Q: How does a small helical protein grip a surface where greasy side chains lie among charged ones? That is the problem at this site on proteasome activator complex subunit 1, and the binder is a 67-residue minibinder.

The target sequence is: MAMLRVQPEAQAKVDVFREDLCTKTENLLGSYFPKKISELDAFLKEPALNEANLSNLKAPLDIPVPDPVKEKEKEERKKQQEKEDKDEKKKGEDEDKGPPCGPVNCNEKIVVLLQRLKPEIKDVIEQLNLVTTWLQLQIPRIEDGNNFGVAVQEKVFELMTSLHTKLEGFHTQISKYFSERGDAVTKAAKQPHVGDYRQLVHELDEAEYRDIRLMVMEIRNAYAVLYDIILKNFEKLKKPRGETKGMIY

The starting binder is: GPLSPDEKDMMRDDMEIAAIITFLRQLDEIGEAAEAGASQEELRAMYAEMQRIFAEMMAEMERQLNQ

This is the structural model for those sequences.
Amino acid sequence: MAMLRVQPEAQAKVDVFREDLCTKTENLLGSYFPKKISELDAFLKEPALNEANLSNLKAPLDIPVPDPVKEKEKEERKKQQEKEDKDEKKKGEDEDKGPPCGPVNCNEKIVVLLQRLKPEIKDVIEQLNLVTTWLQLQIPRIEDGNNFGVAVQEKVFELMTSLHTKLEGFHTQISKYFSERGDAVTKAAKQPHVGDYRQLVHELDEAEYRDIRLMVMEIRNAYAVLYDIILKNFEKLKKPRGETKGMIY
Amino acid sequence: GPLSPDEKDMMRDDMEIAAIITFLRQLDEIGEAAEAGASQEELRAMYAEMQRIFAEMMAEMERQLNQ
């Protein structure tokens, strides 16, 4: 085996990093996680996430629905006016013949909620990554001995991995909402006489509203689960080869 | 109808998390048994049974998601 040459200064920097990480993890458990749980619980109770009348979520869809009869009447009037209006200055009558098709904006109520949600997704993932790194640095060598704490470490690591995957999926879920809504708006604009396509946009907004509330709840629950599991097992996670339990595998 | 791939992924994540939390609670029971004086042989048997139960939960999860 080739011995890795470690300079004393390099080892000291790694030791400082490990101590900083342990201190950060303790601060997360002692103050940050309880604070976030309380904040997200309060958010879940706000009227913005508890809208009882979902029609209040409707966004304007400025997609005109041409009336075939009125369009035909406008066409006939225009043809006759071209025959008769040689000597009259006509200014405003024809400005209304085409449907106005201004921009169709995002649902502003949903966007405001997402602006609050997205930092929370980022934050919980960052704290989860920090705690995961801390745990990985506590895993000892494989040895014959008390391995009960190692079993706890392994299962807590699996929990954090599963939570991480779930929370990362929230970014994709948000992106899909905008993609699907954009597609639905495009279809409604191409077939403006079909009311179902307009209603689909509203249904997507209502579904996203419900999903935002669920994501806030899941983030709060992630903090709560991590807090409870890590706090209850803190000594085993720090010193997994204590003398208390013995070998279980 | 059948679940979309995204719906299956969300269900899998939730079921895995629940199974892992259950397993961690069972590890607490092993810790309590050790404090109560259980033998090493008994602790190993408890852990082996917990691993068997967890594997069955995961297998059942996969069967449900593939229906």

A: It has to cover the nonpolar patches while leaving the charges with water or a partner. Binder helix 1 lies along the target's helices, and helix 2 reaches a loop around target I248. All structures and binding effects here are computed, and none is measured.

Q: In helix 1, binder D6 forms a salt bridge with target K176, and binder I21 rests on target V225. Could D6H together with I21L boost binding?

A: Yes, the pair is predicted to boost it, and this variant becomes the template, the design against which substitutions are judged. H6 gives up the salt bridge and lies against target Q173, while L21 meets target L159 and I229. Leucine may fit that hydrophobic patch better, but the substitutions come together, so neither can take the credit alone.

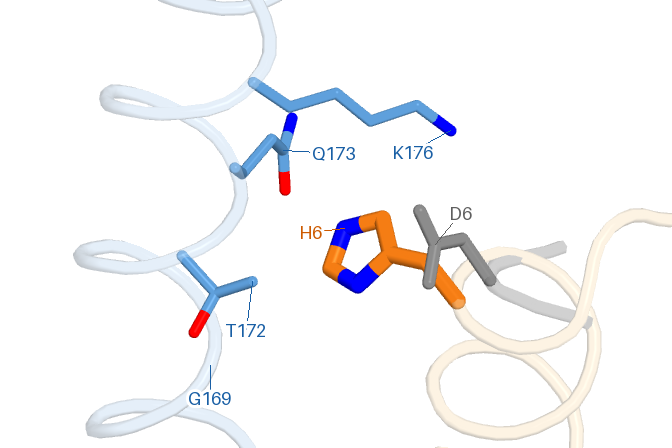
D6H is shown near target G169, T172, Q173 and K176, with the old side chain gray, the new one orange and target residues blue. Throughout, dashed lines are the polar contacts of just the one model drawn; some don't hold up in repeat predictions, and the text doesn't count them.

Q: Binder D28, also in helix 1, pairs with the charge of target K232. What's the effect of D28E on binding?

A: Neutral, by prediction, so the template keeps D28. Glutamate makes the same salt bridge, and the flexible lysine can probably meet a carboxylate at either length.

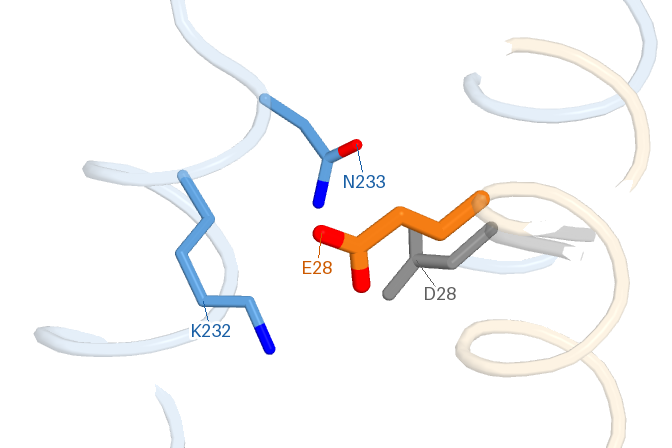
D28E is shown with target K232 and N233.

Q: Next door, binder L27 touches target F148, A151 and V152. How is the thermodynamic favourability of binding affected by L27A?

A: It goes up in the model, and L27A joins the template. Alanine touches only F148, but binder I17 gains target L159, and binder I30 and A34 gain target Y249. Binder E35 loses its salt bridge to target K245, and binder Q40 loses its contacts with target G246 and the M247 backbone. The smaller side chain may let the helix settle into a better overall fit.

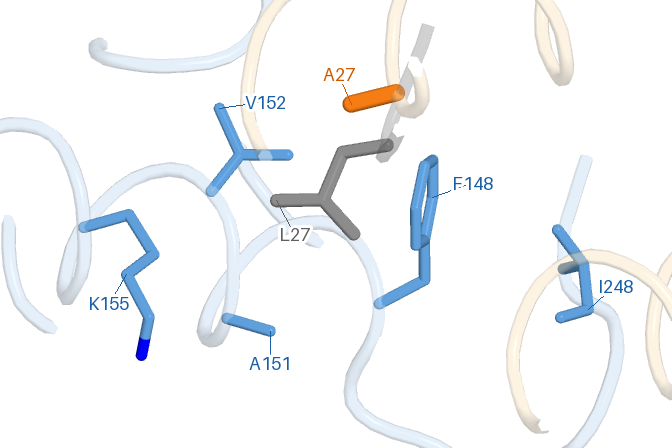
L27A is shown among target F148, A151, V152, K155 and I248.

Q: Binder F23, in helix 1, lies against target K155. How does F23L alter the interaction?

A: The predicted interaction is greatly diminished, and F23 stays. The variant has no reliably modelled placement on the target, so there are no new contacts to interpret. One possibility is that a flat ring covers the lysine's hydrocarbon stem in a way that leucine cannot.

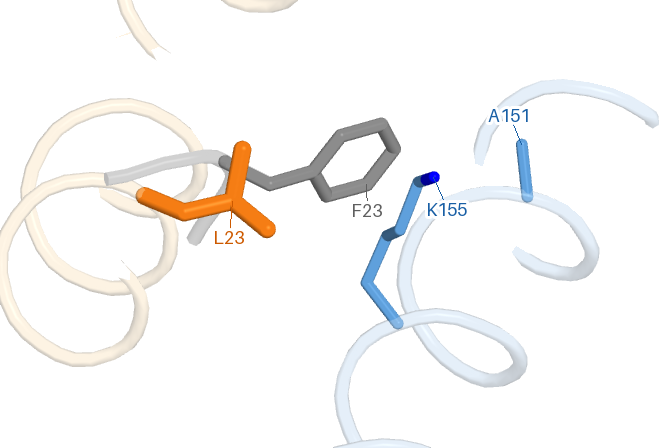
F23L is shown beside target A151 and K155.

Q: Binder D14, in helix 1, makes a salt bridge with target K166 but also sits near the negative charge of target E218. With D14R, is binding increased, decreased or unchanged?

A: Decreased, and by a large predicted margin, so the template keeps D14. Arginine finds no lasting partner, and binder I17 loses target L163. Reversing the charge probably costs more at K166 than it could recover at E218.

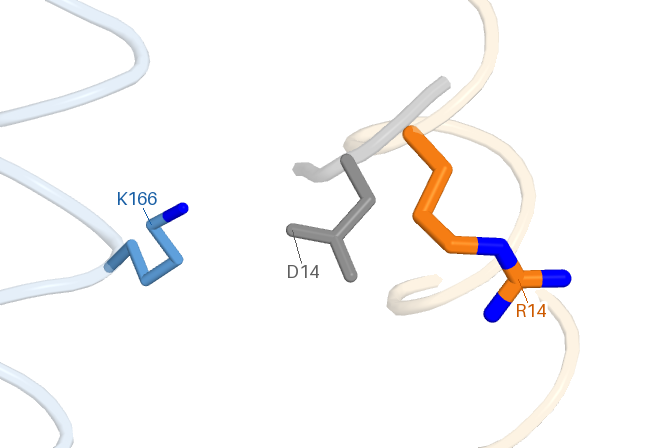
D14R is shown with target K166.

Q: From helix 2, binder F54 also leans on target K155. Could F54M strengthen binding?

A: No, it is predicted to weaken it sharply, and F54 remains. Methionine has no stable hold on the target. Binder L43 gains target Y249, but binder D13 leaves target K166 and binder E16 loses its hydrogen bond to target S162. Hydrophobicity alone seems insufficient here, perhaps because the rigid ring helps position the binder.

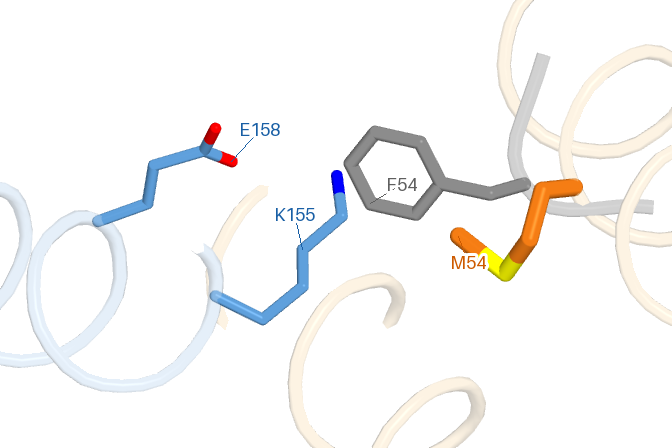
F54M is shown near target K155 and E158.

Q: Binder M10, in helix 1, only grazes target Q173. What does M10A do to binding?

A: Negative is the prediction, so M10 stays. Alanine makes no persistent contact, and binder D14 is no longer close to target E218. These small changes do not explain the loss well.

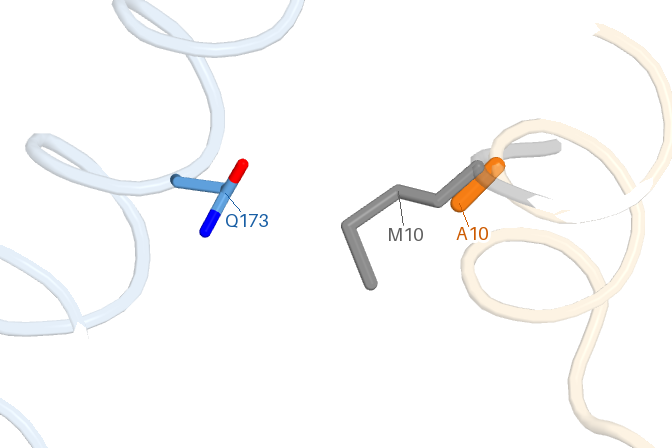
M10A is shown with target Q173.

Q: In the template, Q40 of helix 2 touches target M247 and hydrogen-bonds to the backbone of target I248. What happens to the favourability of binding with Q40Y?

A: It is computed to go down, and the template keeps Q40. Tyrosine fails to settle on the target, and binder I30 and A34 both lose target Y249. The bulky ring may disturb the way this loop lies against the binder.

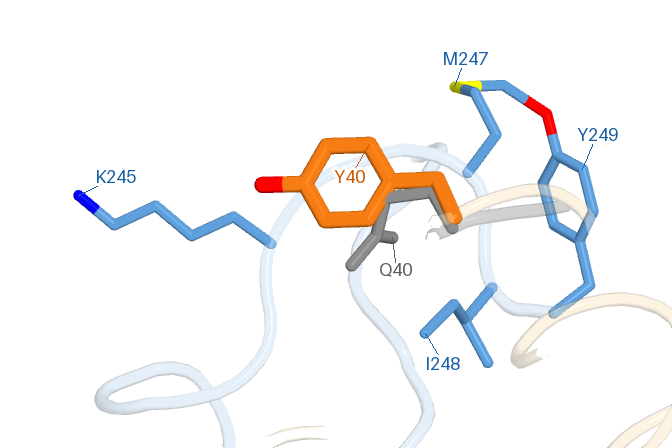
Q40Y is shown beside target K245, M247, I248 and Y249.

Q: Back in helix 1, binder A27 touches just target F148. State how A27V alters the interaction.

A: The modelled interaction is diminished, so A27 is retained. Valine reaches target V152 as well as F148, but binder M50 loses F148 and binder D13 loses target K166. As with leucine, extra bulk may buy a local contact at the expense of the wider fit. Valine's branching also suits a helix less well.

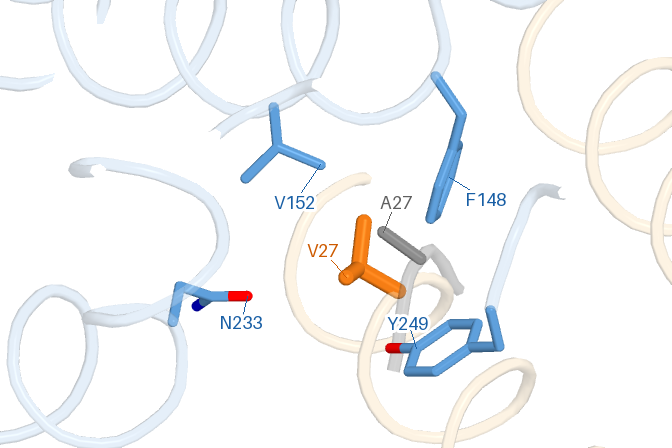
A27V is shown among target F148, V152, N233 and Y249.

Q: Binder D13, in helix 1, rests against target K166. Classify binding with D13W as increased, decreased or unchanged.

A: Decreased, according to the prediction, and the template is unchanged. Tryptophan touches target T165 and K166, while binder I30 loses target Y249 far along the helix. Accommodating so large a ring may shift the binder.

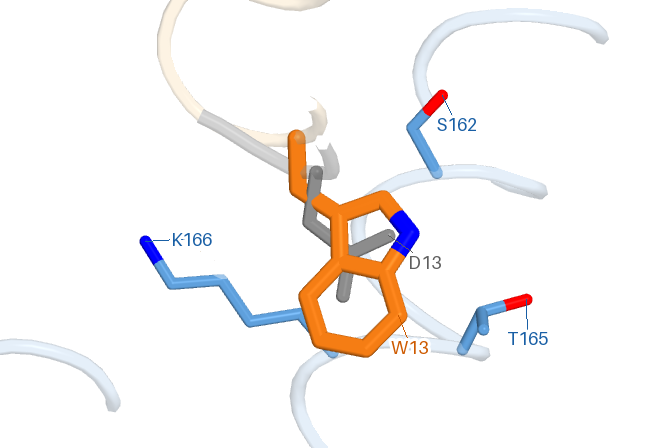
D13W is shown with target S162, T165 and K166.

Q: Binder G31 in helix 1 brushes target Y249, and binder F54 in helix 2 covers target K155. Could G31K with F54K improve binding?

A: No, binding is expected to fall steeply, and neither is kept. K31 touches Y249 and hydrogen-bonds to the backbone of target K232. K54 still meets K155 but puts two positive charges together, and binder D13 and E16 lose their contacts with target K166 and S162. Repulsion and loss of the ring are plausible causes, the latter consistent with F54M, though G31K's share cannot be separated.

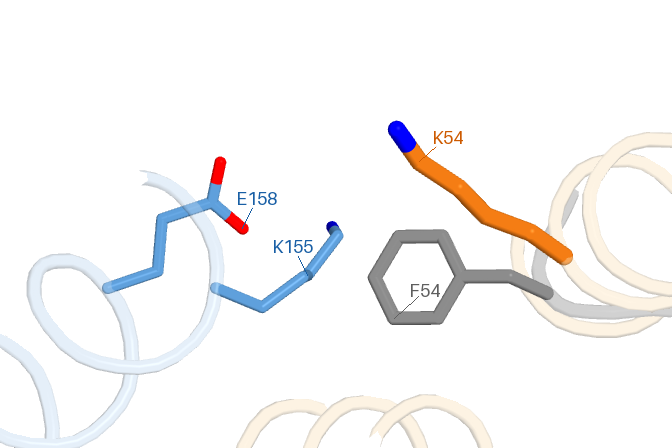
F54K is shown near target K155 and E158.

Q: Binder D13 still lies against target K166. What's the effect of D13A?

A: Positive, in the model, and D13A enters the template. Alanine touches target T165 and K166, binder M10 now nestles against target K166, G169 and F170, and binder D14 is no longer near target E218. Tryptophan reaches the same residues as alanine, so the benefit probably comes from a small, helix-favouring side chain that allows close approach.

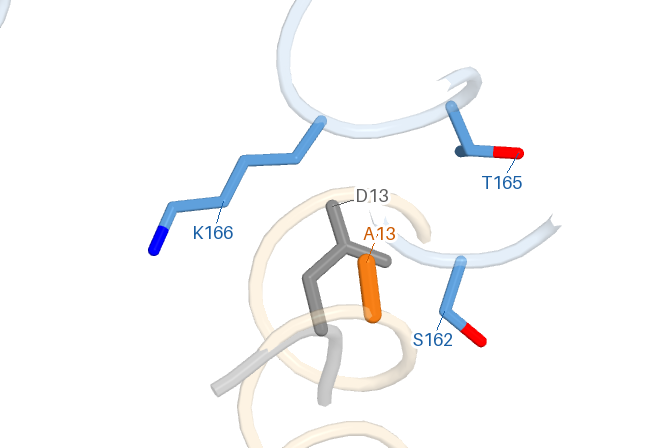
D13A is shown with target S162, T165 and K166.

Q: Binder R44, in helix 2, lies on target I248. How does R44Q affect the favourability of binding?

A: It is predicted to be essentially unaffected, so R44 stays. Glutamine only skims target M247 and I248, which suggests that neither arginine's charge nor its fuller contact contributes much.

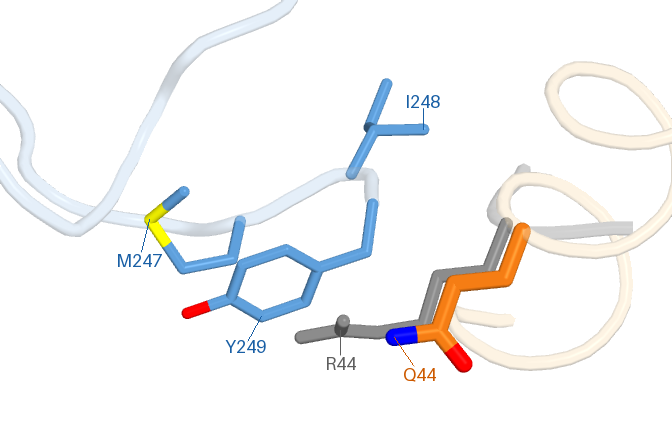
R44Q is shown beside target M247, I248 and Y249.

Q: Binder H6, early in helix 1, now sits against target G169 and T172. How does H6V alter the interaction?

A: It leaves the computed interaction about the same, and H6 remains. Valine keeps only T172. Binder E7 gains a salt bridge to target K176, binder A13 gains target S162, and binder M10 trades target K166 for Q173. These adjustments may roughly cancel.

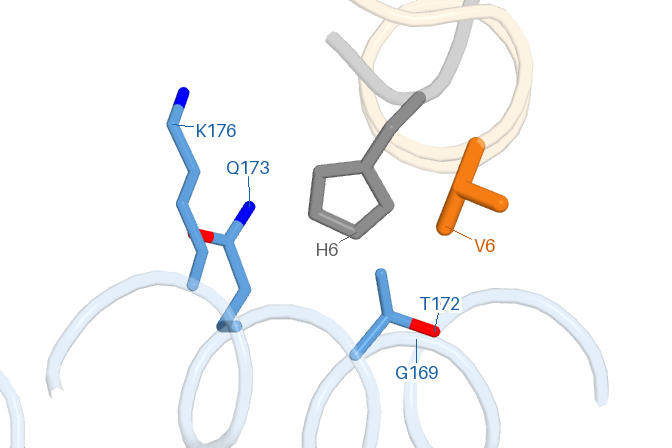
H6V is shown near target G169, T172, Q173 and K176.

Q: Binder F23 in helix 1 still has its ring on target K155. With F23D, is binding increased, decreased or unchanged?

A: Greatly decreased, by prediction, so F23 is kept. An acid beside a lysine might seem attractive, but no dependable bound arrangement emerges. Since leucine also fails here, the position probably needs a broad aromatic face more than an opposite charge.

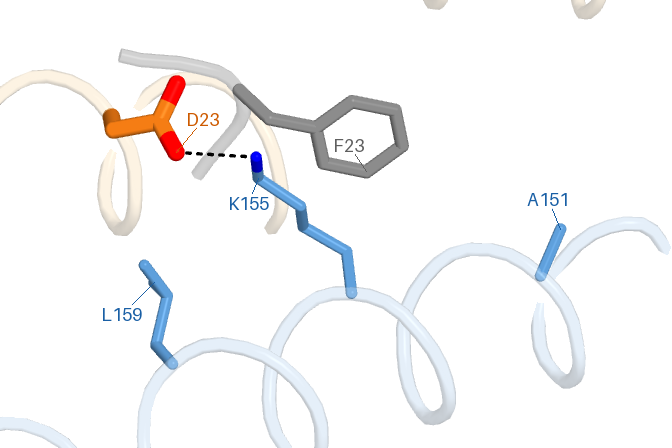
F23D is shown with target A151, K155 and L159.

Q: Binder D14 in helix 1 retains its salt bridge to target K166. Could D14W boost binding?

A: No, it is predicted to reduce it, and D14 stays. Tryptophan lies against target K166 and E218 but cannot form an ion pair. Together with D14R, this suggests that the negative charge is what matters at this position.

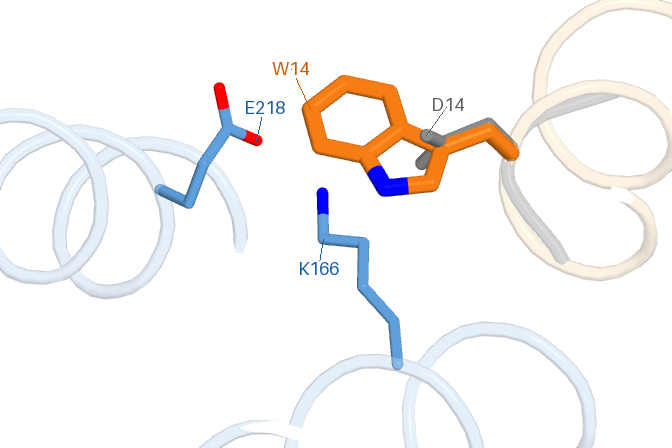
D14W is shown beside target K166 and E218.

Q: Take binder H6 again, against target G169 and T172. What's the effect of H6T?

A: Neutral, as modelled, and the template keeps H6. Threonine touches T172, and binder E7, M10 and A13 adjust just as they do with valine. The two side chains have similar shapes, and the hydroxyl apparently makes little difference.

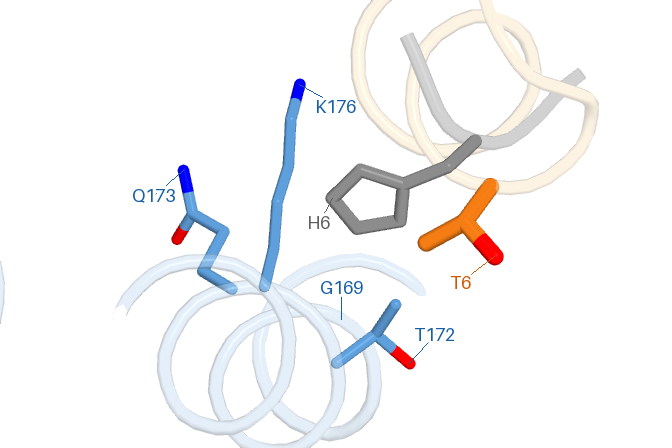
H6T is shown near target G169, T172, Q173 and K176.

Q: Binder Q40 in helix 2 hydrogen-bonds to the backbone of target I248. How is the favourability of binding affected by Q40G?

A: It stays about level in the prediction, so Q40 remains. Glycine holds no contact with the target, while binder E7 gains a salt bridge to target K176. The hydrogen bond seems dispensable or readily offset, which points to bulk as the trouble with tyrosine.

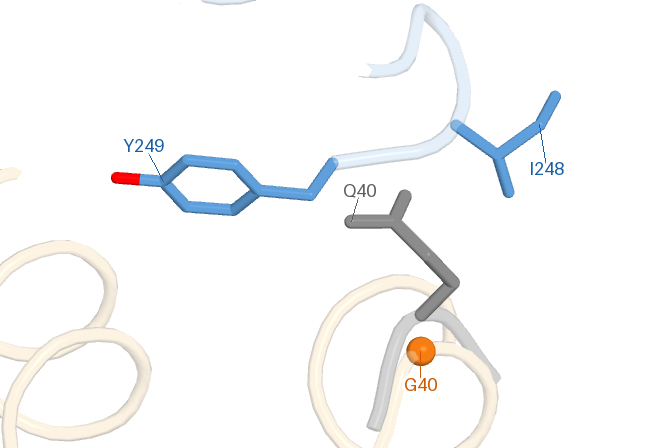
Q40G is shown with target I248 and Y249.

Q: Which design ranks highest overall?

A: The template carrying D6H, D13A, I21L and L27A. Its predicted binding is far better than the starting binder's, and its interface is modelled with confidence.

Its sequence is: GPLSPHEKDMMRADMEIAAILTFLRQADEIGEAAEAGASQEELRAMYAEMQRIFAEMMAEMERQLNQ

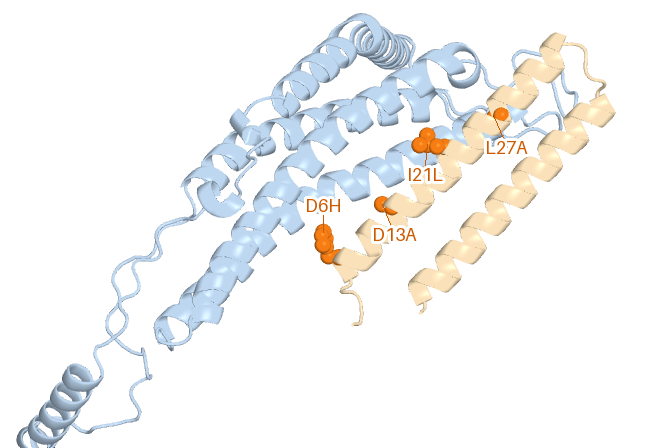
The whole final complex is shown with the target pale blue, the binder pale orange and the side chains that differ from the start as orange spheres.

Q: What does this target want from a binder?

A: The predictions favour a hydrophobic stripe on helix 1, where binder I17, I20, L21 and L24 cover the surface around target V156, L159 and I229, although none of these is varied alone. They favour phenylalanine at binder positions 23 and 54 against target K155, an acid at 14 for target K166, and methionine over alanine at 10. At binder positions 13 and 27 they favour alanine, which seems to let other residues close in. Binder I30, A34, Y47 and M50 complete the modelled interface around target F148, I248 and Y249.

Binder positions 6 and 44 appear more forgiving, and 40 accepts glycine. The predictions argue against bulk at 13, 27 or 40, against replacing either phenylalanine, and against giving up the acid at 14, especially for a positive charge. An added local contact can come with weaker predicted binding, so each side chain is best judged by how the whole binder sits.